Nanobody design against a leucine-rich repeat protein from Ruminococcus bicirculans

This site asks a binder to satisfy two kinds of chemistry side by side. The target, a leucine-rich repeat protein from Ruminococcus bicirculans, offers a strand from S77 to W80 whose backbone needs hydrogen-bond partners. Beside it lies a greasy patch formed by L75, V78, W80, I87, V89, F92 and F93, with the charged R76, K83 and D85 nearby. The starting nanobody pairs its CDR2 backbone with the strand and covers the patch with hydrophobic side chains.

Target sequence, possibly a single domain: MNSIFLYVEKNGEITITGLKEGVSDTSIVIPETIDGMPVVEIGPKAFEFSTITDIKIGKNIKKIGEKAFYMCNKLRSVTWSHKCDVIPVGCFFG

Starting nanobody: QVQLQESGGGLVQAGGSLRLSCAASGSTEPILYMGWYRQAPGKQREFVAISLGGIIIIAGSVKGRFTISRDNAKNTVYLQMNSLEPEDTAVYYCNVLTGGRNYWGQGTQVTVSA

Co-folded model of the target and the binder:
């Protein structure tokens, strides 16, 4: 699977840190795994200033970092696949 | 102070539709988001949808069947529920964030019969 994501591995788990240079995709699906490891975090500022319009949050995501979607001025739709009691809306400010 | 008035629940056959409404009054601060959670018997409360400024956040399990909308002039949020399934049976709670605090409605029962 070719990934459009920048990421790091921590203890067998993946943190998304952004989009690769030159990615123009506006409808983004966060994968459940990368390299066989679960994608568990969207890191701080990962999609800061992105032009994305739609994003689906993968089911293994446990944490979304501060300002992950800061200045995502075209973002209109977030599909939430992870079961949670309260949406952490702070990552959408800006 | 902040008061939430919910309406629109009821009993409906599978495949049917319902529209929930929740009007907020009494807030002196801007309303940051309005939305819906639900709780089925024996389960933890789960997220359904919120309207946060120009962003719609929606649970994948109801995407394509449920639509959230908001009338800012009336501080009212709506949940249009189409193609209802028995698994959608729950108490639906209005949720509003304003002044840094979450407010919750009393809940309205939605029951979907087979």
């Amino acid at each position: 699977m070719n990934s459009i994501f920048l990421y790091v591995e921590k203890n067998g788990e993946i943190t998304i840190t952004g989009l690769k240079e030159g990615v123009s995709d506006t409808s983004i699906v966060i994968p459940e795994t990368i390299d066989g490891m679960p994608v568990v975090e969207i890191g701080p500022k990962a999609f800061e200033f992105s032009t994305i319009t739609d994003i689906k949050i993968g089911k293994n995501i446990k944490k979304i970092g501060e300002k992950a979607f800061y200045m995502c001025n075209k973002l209109r739709s977030v599909t939430w696949s992870h079961k949670c009691d309260v949406i952490p809306v702070g990552c959408f400010f800006g | 102070q902040v008061q939430l008035q919910e309406s629109g629940g009821g009993l409906v056959q599978a495949g049917g539709s319902l529209r929930l409404s929740c009007a907020a009054s009494g807030s002196t601060e801007p309303i940051l988001y309005m939305g819906w959670y639900r709780q089925a018997p024996g389960k933890q409360r789960e997220f359904v949808a919120i309207s946060l400024g120009g962003i719609i956040i929606i649970a994948g399990s109801v995407k394509g069947r449920f639509t959230i909308s908001r009338d800012n002039a009336k501080n009212t949020v709506y949940l249009q529920m189409n193609s209802l399934e028995p698994e959608d049976t729950a108490v639906y709670y209005c949720n509003v964030l304003t002044g840094g605090r979450n407010y919750w409605g009393q809940g309205t029962q939605v029951t979907v019969s087979a």

Numbering is sequential along each chain and follows no antibody scheme. All changes are in the binder, and every residue cited between 75 and 94 is the target's. Each round is compared with the incumbent, the best design so far. The structures, and every gain or loss in binding, are computed rather than measured.

Round 1. The changes are L32Y, L52F, G54Y and I58V. Binder L32 lies against target F93, L52 meets V89 and F92, G54 grazes L75 and R76, and I58 pairs its backbone with V78 and W80. Predicted affinity falls sharply. The variant cannot be placed reliably on the target. Three added aromatic rings may crowd the interface, but no single change can be blamed.

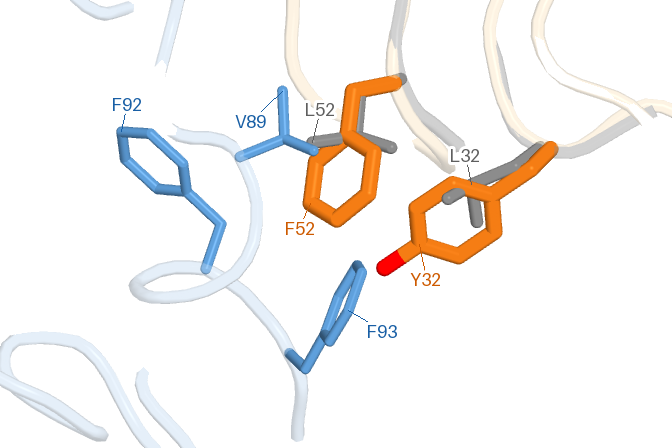
Binder L52F and L32Y, laid onto the earlier design's pose near V89, F92 and F93, with old side chains gray, new ones orange and target residues blue. The close-ups each come from a single predicted structure, whose polar contacts are dashed; the text follows the consensus of the predictions, so the two can differ.

Round 2. I55F, I57T, I58V and A59I rework CDR2. Binder I55 covers target L75 and F92, I57 sits against V78, W80 and F92, I58 pairs with the strand, and A59 brushes W80. Computed binding goes far down, and no dependable binding mode emerges. A small polar threonine facing the greasy patch is one plausible cause among several.

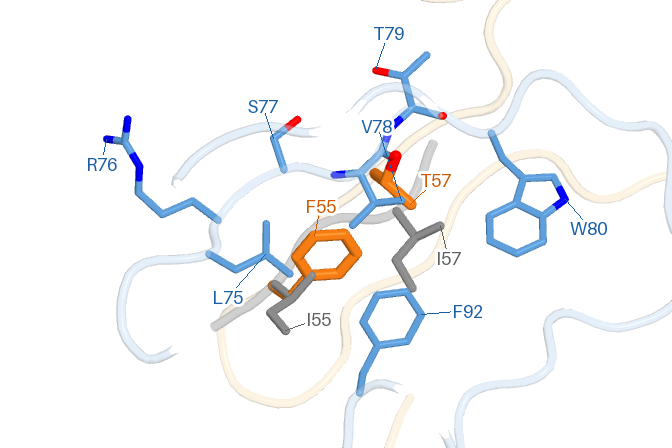
I55F and I57T, laid onto the earlier design's pose beside target L75 to W80 and F92.

Round 3. Y33R replaces a CDR1 tyrosine that rests on target V89. Predicted affinity is lower. The arginine still reaches V89, so the contacts alone do not explain the loss. A flat ring probably covers a valine better than a flexible, charged chain does.

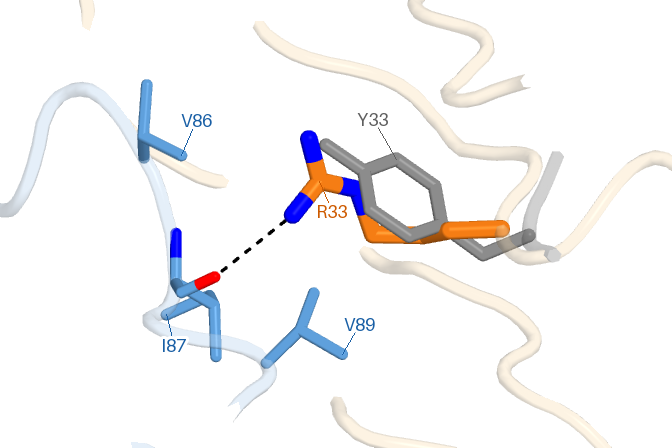
Y33R with target V86, I87 and V89.

Round 4. This round combines I50K, G54L, I55L and I57V. Binder I50 touches target I87, G54 skims L75 and R76, and I55 and I57 share F92 while covering L75, V78 and W80. Predicted affinity drops a long way, with the variant's placement left uncertain. A lysine aimed at hydrophobic I87 could be costly, though its effect is not separated from the rest.

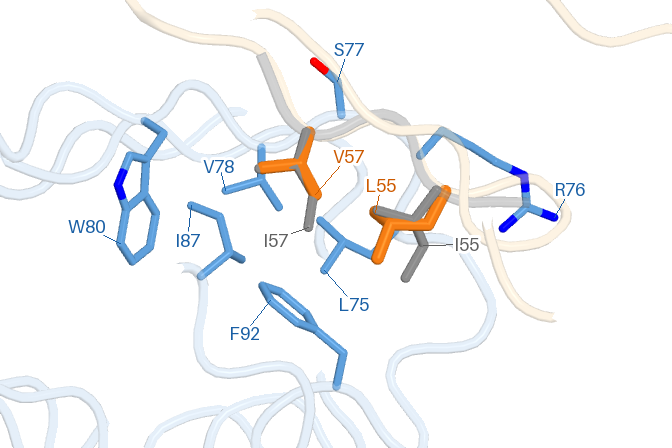
I55L and I57V near target L75, V78, W80, I87 and F92.

Round 5. L32E, I57L, A59Y and L97R come together. Binder L32 contacts target F93, I57 contacts V78, W80 and F92, A59 only skims W80, and L97 in CDR3 has no lasting partner. Computed binding goes up, and the variant becomes the incumbent with all four changes. Y59 now lies along H82 and K83, and L57 keeps W80 and F92, while E32 and R97 do little at the interface. Binder F47 gains a backbone hydrogen bond with target C84 and I58 reaches T79, although Y37 loses its bond to I87 and F47 and L52 give up some packing. The tyrosine's reach to the target loop is an appealing explanation, but it is not isolated.

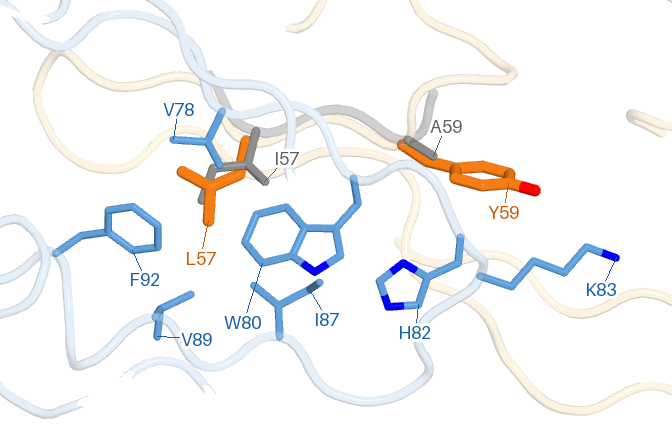
I57L and A59Y with target V78, W80, H82, K83 and F92.

Round 6. L57M and Y59K replace the leucine on target W80 and F92 and the tyrosine on H82 and K83. Predicted affinity is much lower. M57 extends to V78 and I87, but K59 leaves the loop, and the bond between binder F47 and target C84 disappears. Losing the ring, and placing a positive charge near K83, seems the likelier source of trouble.

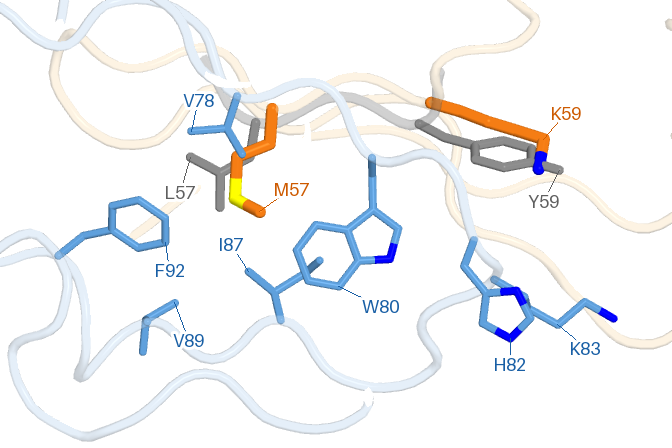
L57M and Y59K among target V78, W80, H82, K83, I87 and F92.

Round 7. I58L alters a residue that bonds through its backbone to target V78 and W80 and leans its side chain on T79. Computed binding goes down. The backbone bonds survive, but the T79 contact does not. Isoleucine branches at its beta carbon, which favors strand geometry, and that shape probably suits this position better.

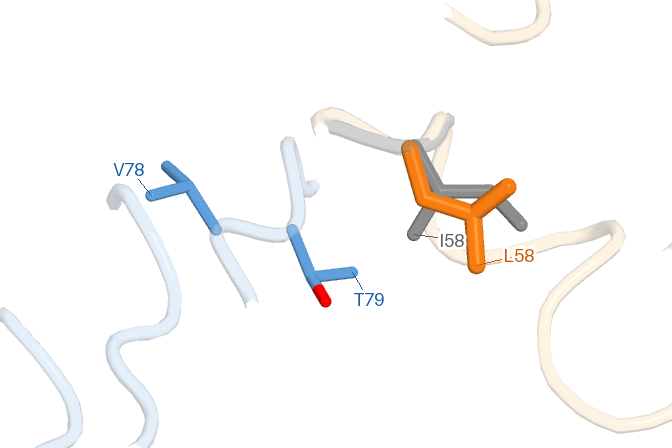
I58L beside target V78 and T79.

Round 8. I55L makes the same isomer swap at a residue whose only firm contact in the incumbent is target L75. Predicted affinity rises, and L55 is carried forward. The leucine touches R76, S77 and F92 as well as L75. Binder I50 and L57 also pick up V89, and L52 regains F92. Branching farther from the backbone apparently lets this side chain span the strand and the hydrophobic patch.

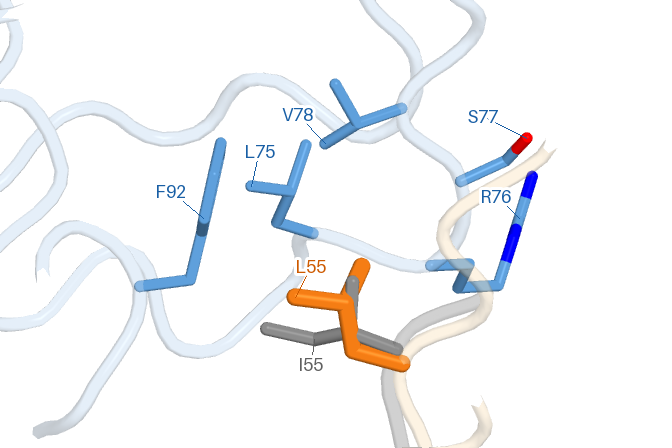
I55L with target L75, R76, S77, V78 and F92.

Round 9. The changes are L55G, I56F, L57I and Y59F. Binder L55 bridges target L75 to S77 and F92, I56 pairs with R76 and V78, L57 covers V78, W80, V89 and F92, and Y59 meets H82 and K83. Computed binding goes down steeply, and the model finds no trustworthy arrangement. Glycine removes a well-connected side chain and loosens the backbone, which may account for part of the loss.

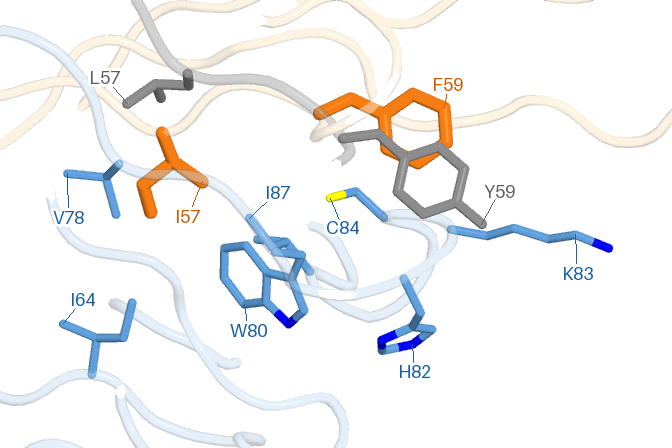
L57I and Y59F near target V78, W80, H82, K83 and I87.

Round 10. I58W puts a large ring in place of the strand-pairing isoleucine next to target T79. Predicted affinity falls heavily. The backbone bonds and T79 contact remain, and binder K63 gains a hydrogen bond to S77, while I50 loses V89. These shifts hardly explain so large a drop. As in round 7, the position may depend on isoleucine's compact, strand-favoring shape.

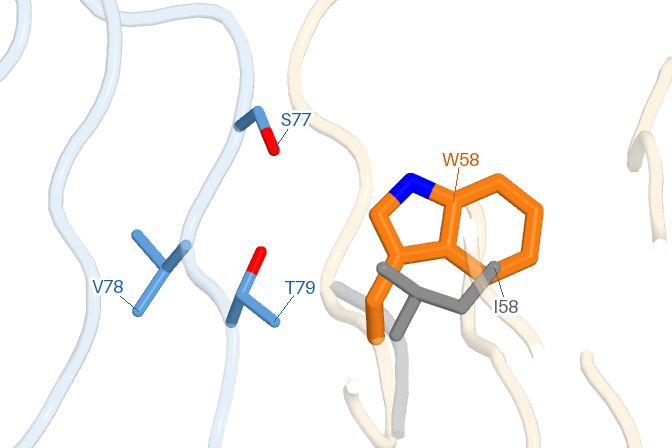
I58W alongside target S77, V78 and T79.

Round 11. G54H and L55V change a glycine that grazes target R76 and the leucine spanning L75, R76, S77 and F92. The variant's predicted affinity is lower. H54 makes only glancing contact, V55 holds L75 alone, and binder I50 and L57 lose V89. This roughly undoes the gains of round 8, suggesting that valine, like isoleucine, lacks the reach needed here.

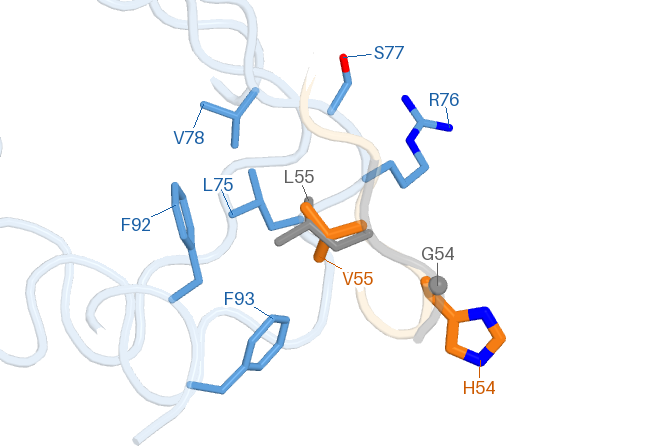
L55V and G54H near target L75, R76, S77 and F92.

Round 12. I50S and L52I replace the binder residues resting on target V89 and on F92 and F93, respectively. Computed binding goes down by a wide margin. S50 finds no stable partner, I52 trades F92 for V89, and L57 slips off V89. The small polar serine probably leaves a gap in the hydrophobic cover, though the reshaped residue 52 may contribute.

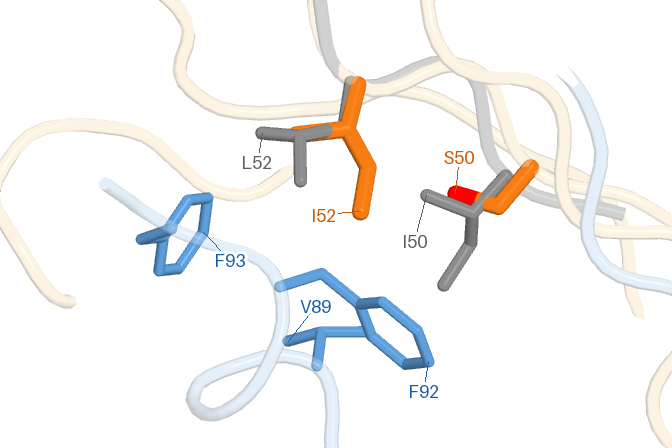
L52I and I50S facing target V89, F92 and F93.

Round 13. Y33R joins L55I, L57I and Y59A, which restore starting residues. Binder Y33 covers target V89 and F93, the leucines cover the strand and F92, and Y59 lies on H82 and K83. Predicted affinity is far lower. R33 scarcely reaches V89, I55 keeps only L75, I57 loses W80 and V89, and A59 leaves the loop. The salt bridge from binder E46 to target K83 and the F47 bond to C84 also vanish. The loss is probably cumulative.

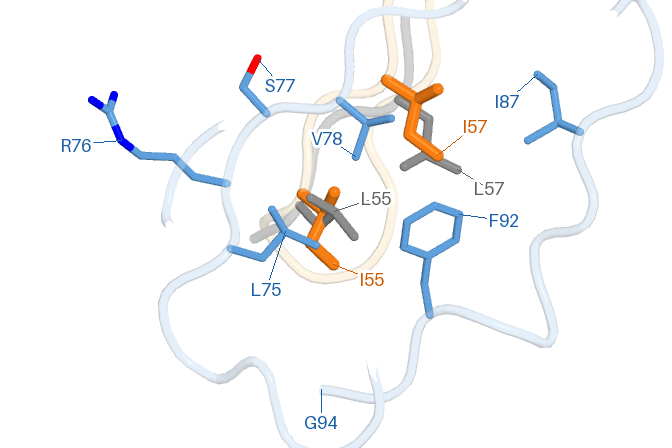
L55I and L57I with target L75, R76, S77, V78 and F92.

Round 14. I50M and L57M put methionine where the binder touches target V89 and, from position 57, also V78, W80 and F92. Predicted affinity is about the same, and the incumbent stays. M50 keeps V89, and M57 keeps all but V89. Binder L55 gains V78, while Y33 loses F93 and L52 loses F92. Flexible hydrophobic chains seem acceptable here, which points to Y59K as the main problem in round 6.

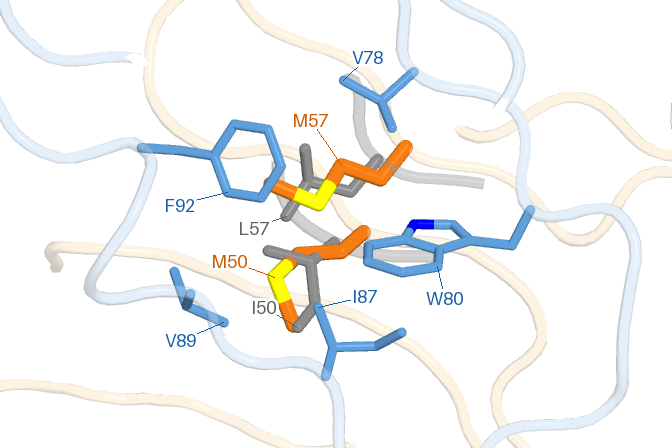
L57M and I50M with target V78, W80, I87, V89 and F92.

Round 15. G54Q and N102E change the glycine that brushes target R76 and a CDR3 asparagine with no persistent contact. Computed binding goes up, and both changes enter the incumbent. Q54 lies against R76 and hydrogen-bonds to it, while E102 stays unengaged. The glutamine is the likelier contributor, since its amide suits a polar partner, but an indirect effect of the added negative charge is possible.

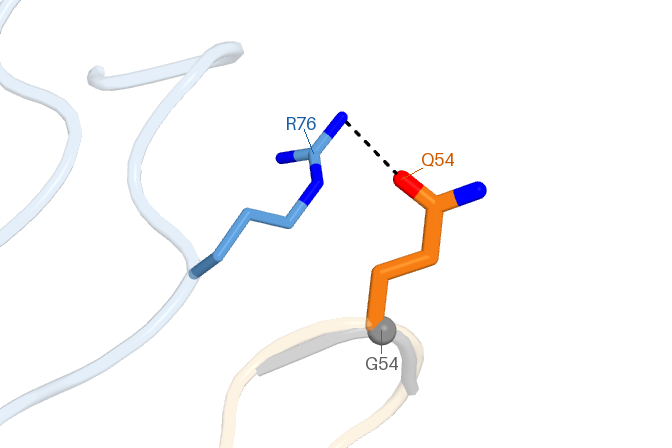
G54Q next to target R76.

Round 16. I56N and R97Y alter a residue whose backbone pairs with target R76 and V78 and an arginine that just reaches F93. Predicted affinity falls. N56 keeps the backbone bonds and Y97 settles against F93, so the contacts offer no explanation. Asparagine's weaker preference for strands may outweigh the added aromatic contact.

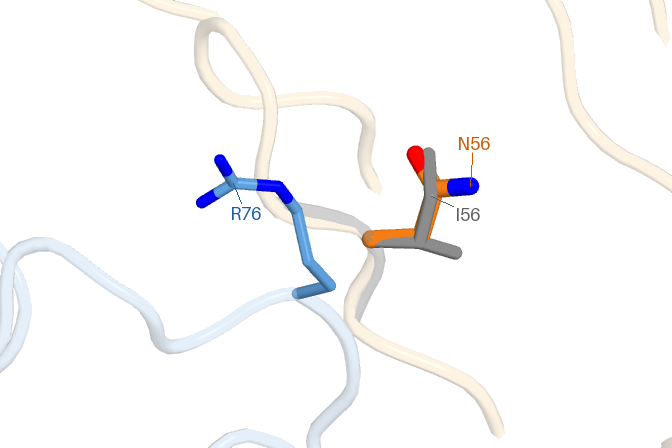
I56N beside target R76.

Round 17. L57V and R97S shorten the leucine on target V78, W80, V89 and F92 and the arginine at the edge of F93. Computed binding goes down. V57 retains only V78, and S97 has no steady partner. Binder L52 loses F92 and I58 loses T79. Valine is probably too short to fill the space that leucine or methionine occupies.

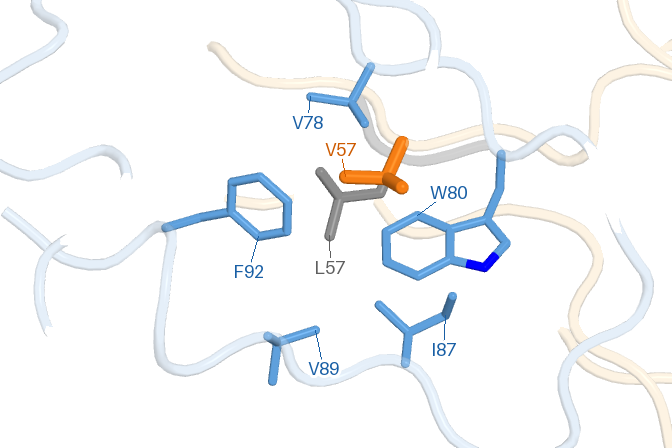
L57V with target V78, W80, I87, V89 and F92.

Round 18. This round makes Y33L, L57F, I58L and Y59H. Binder Y33 covers target V89 and F93, L57 fills the central patch, I58 lines the strand at T79, and Y59 meets H82 and K83. Predicted affinity is a great deal lower. L33 has little contact left, F57 trades W80 for I87, and L58 loses T79. H59 bonds to the H82 backbone but gives up the tyrosine's packing. Framework links from binder Y37, R45 and E46 to target I87, D85 and K83 break, suggesting a broad shift in fit.

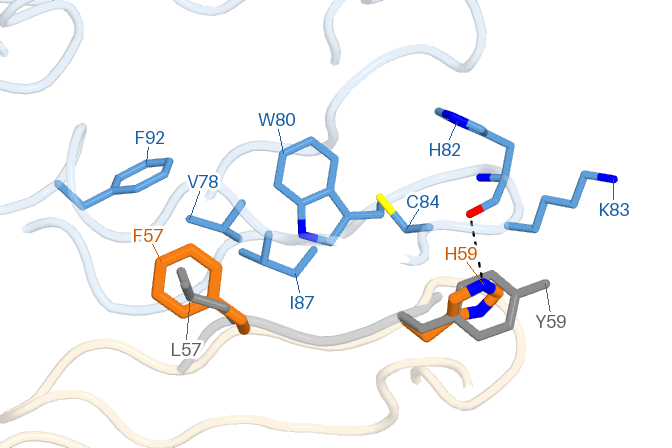
L57F and Y59H among target V78, W80, H82, K83, I87 and F92.

Round 19. E32R and Q54L replace a glutamate on the fringe of target F93 and the glutamine bonded to R76. Predicted affinity falls markedly. L54 still touches R76 but cannot hydrogen-bond through its side chain, and R32 has no lasting contact. Binder Y33 loses F93, and Y37 and R45 lose their bonds to I87 and D85. The missing amide and the charge reversal could both matter.

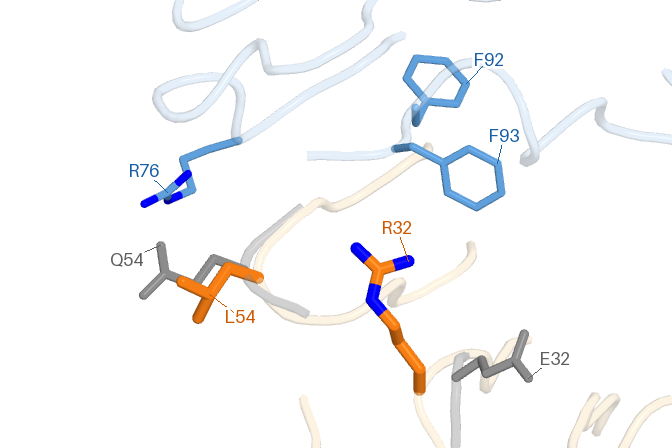
Q54L and E32R with target R76, F92 and F93.

The best design overall comes from round 15 and carries L32E, G54Q, I55L, I57L, A59Y, L97R and N102E. Its predicted affinity is far higher than that of the start, and its interface is modelled with confidence.

Final nanobody: QVQLQESGGGLVQAGGSLRLSCAASGSTEPIEYMGWYRQAPGKQREFVAISLGQLILIYGSVKGRFTISRDNAKNTVYLQMNSLEPEDTAVYYCNVRTGGREYWGQGTQVTVSA

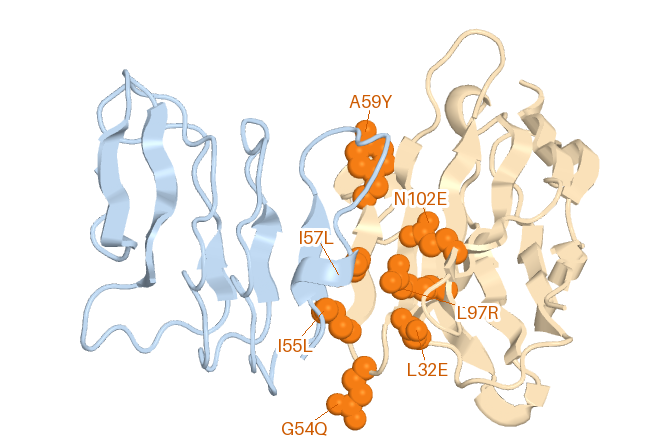
The final complex, with the target pale blue, the binder pale orange and the side chains that differ from the start as orange spheres.

The predictions favor a binder that pairs with the target strand through the backbones of positions 56, 58 and 60, with isoleucine kept at 56 and 58. The greasy patch calls for hydrophobic side chains with enough reach: leucine at 55 and 57, backed by Y33, I50 and L52. Methionine appears tolerable at 50 and 57 together. At the polar margins, the favored residues are glutamine at 54 against target R76 and tyrosine at 59 along H82 and K83, although neither was introduced alone. Binder framework residues Y37, R45, E46 and F47 hold the target loop from K83 to I87, and K63 bonds to T79. E32, R97 and E102 have no established role.

The predictions argue against arginine at 33, leucine or tryptophan at 58, and beta-branched residues at 55. With less certainty, they also disfavor short side chains at 57, polar or charged ones at 50, and giving up Y59 or Q54. Extra contact alone is no guide, since several variants gain a contact and still lose predicted affinity.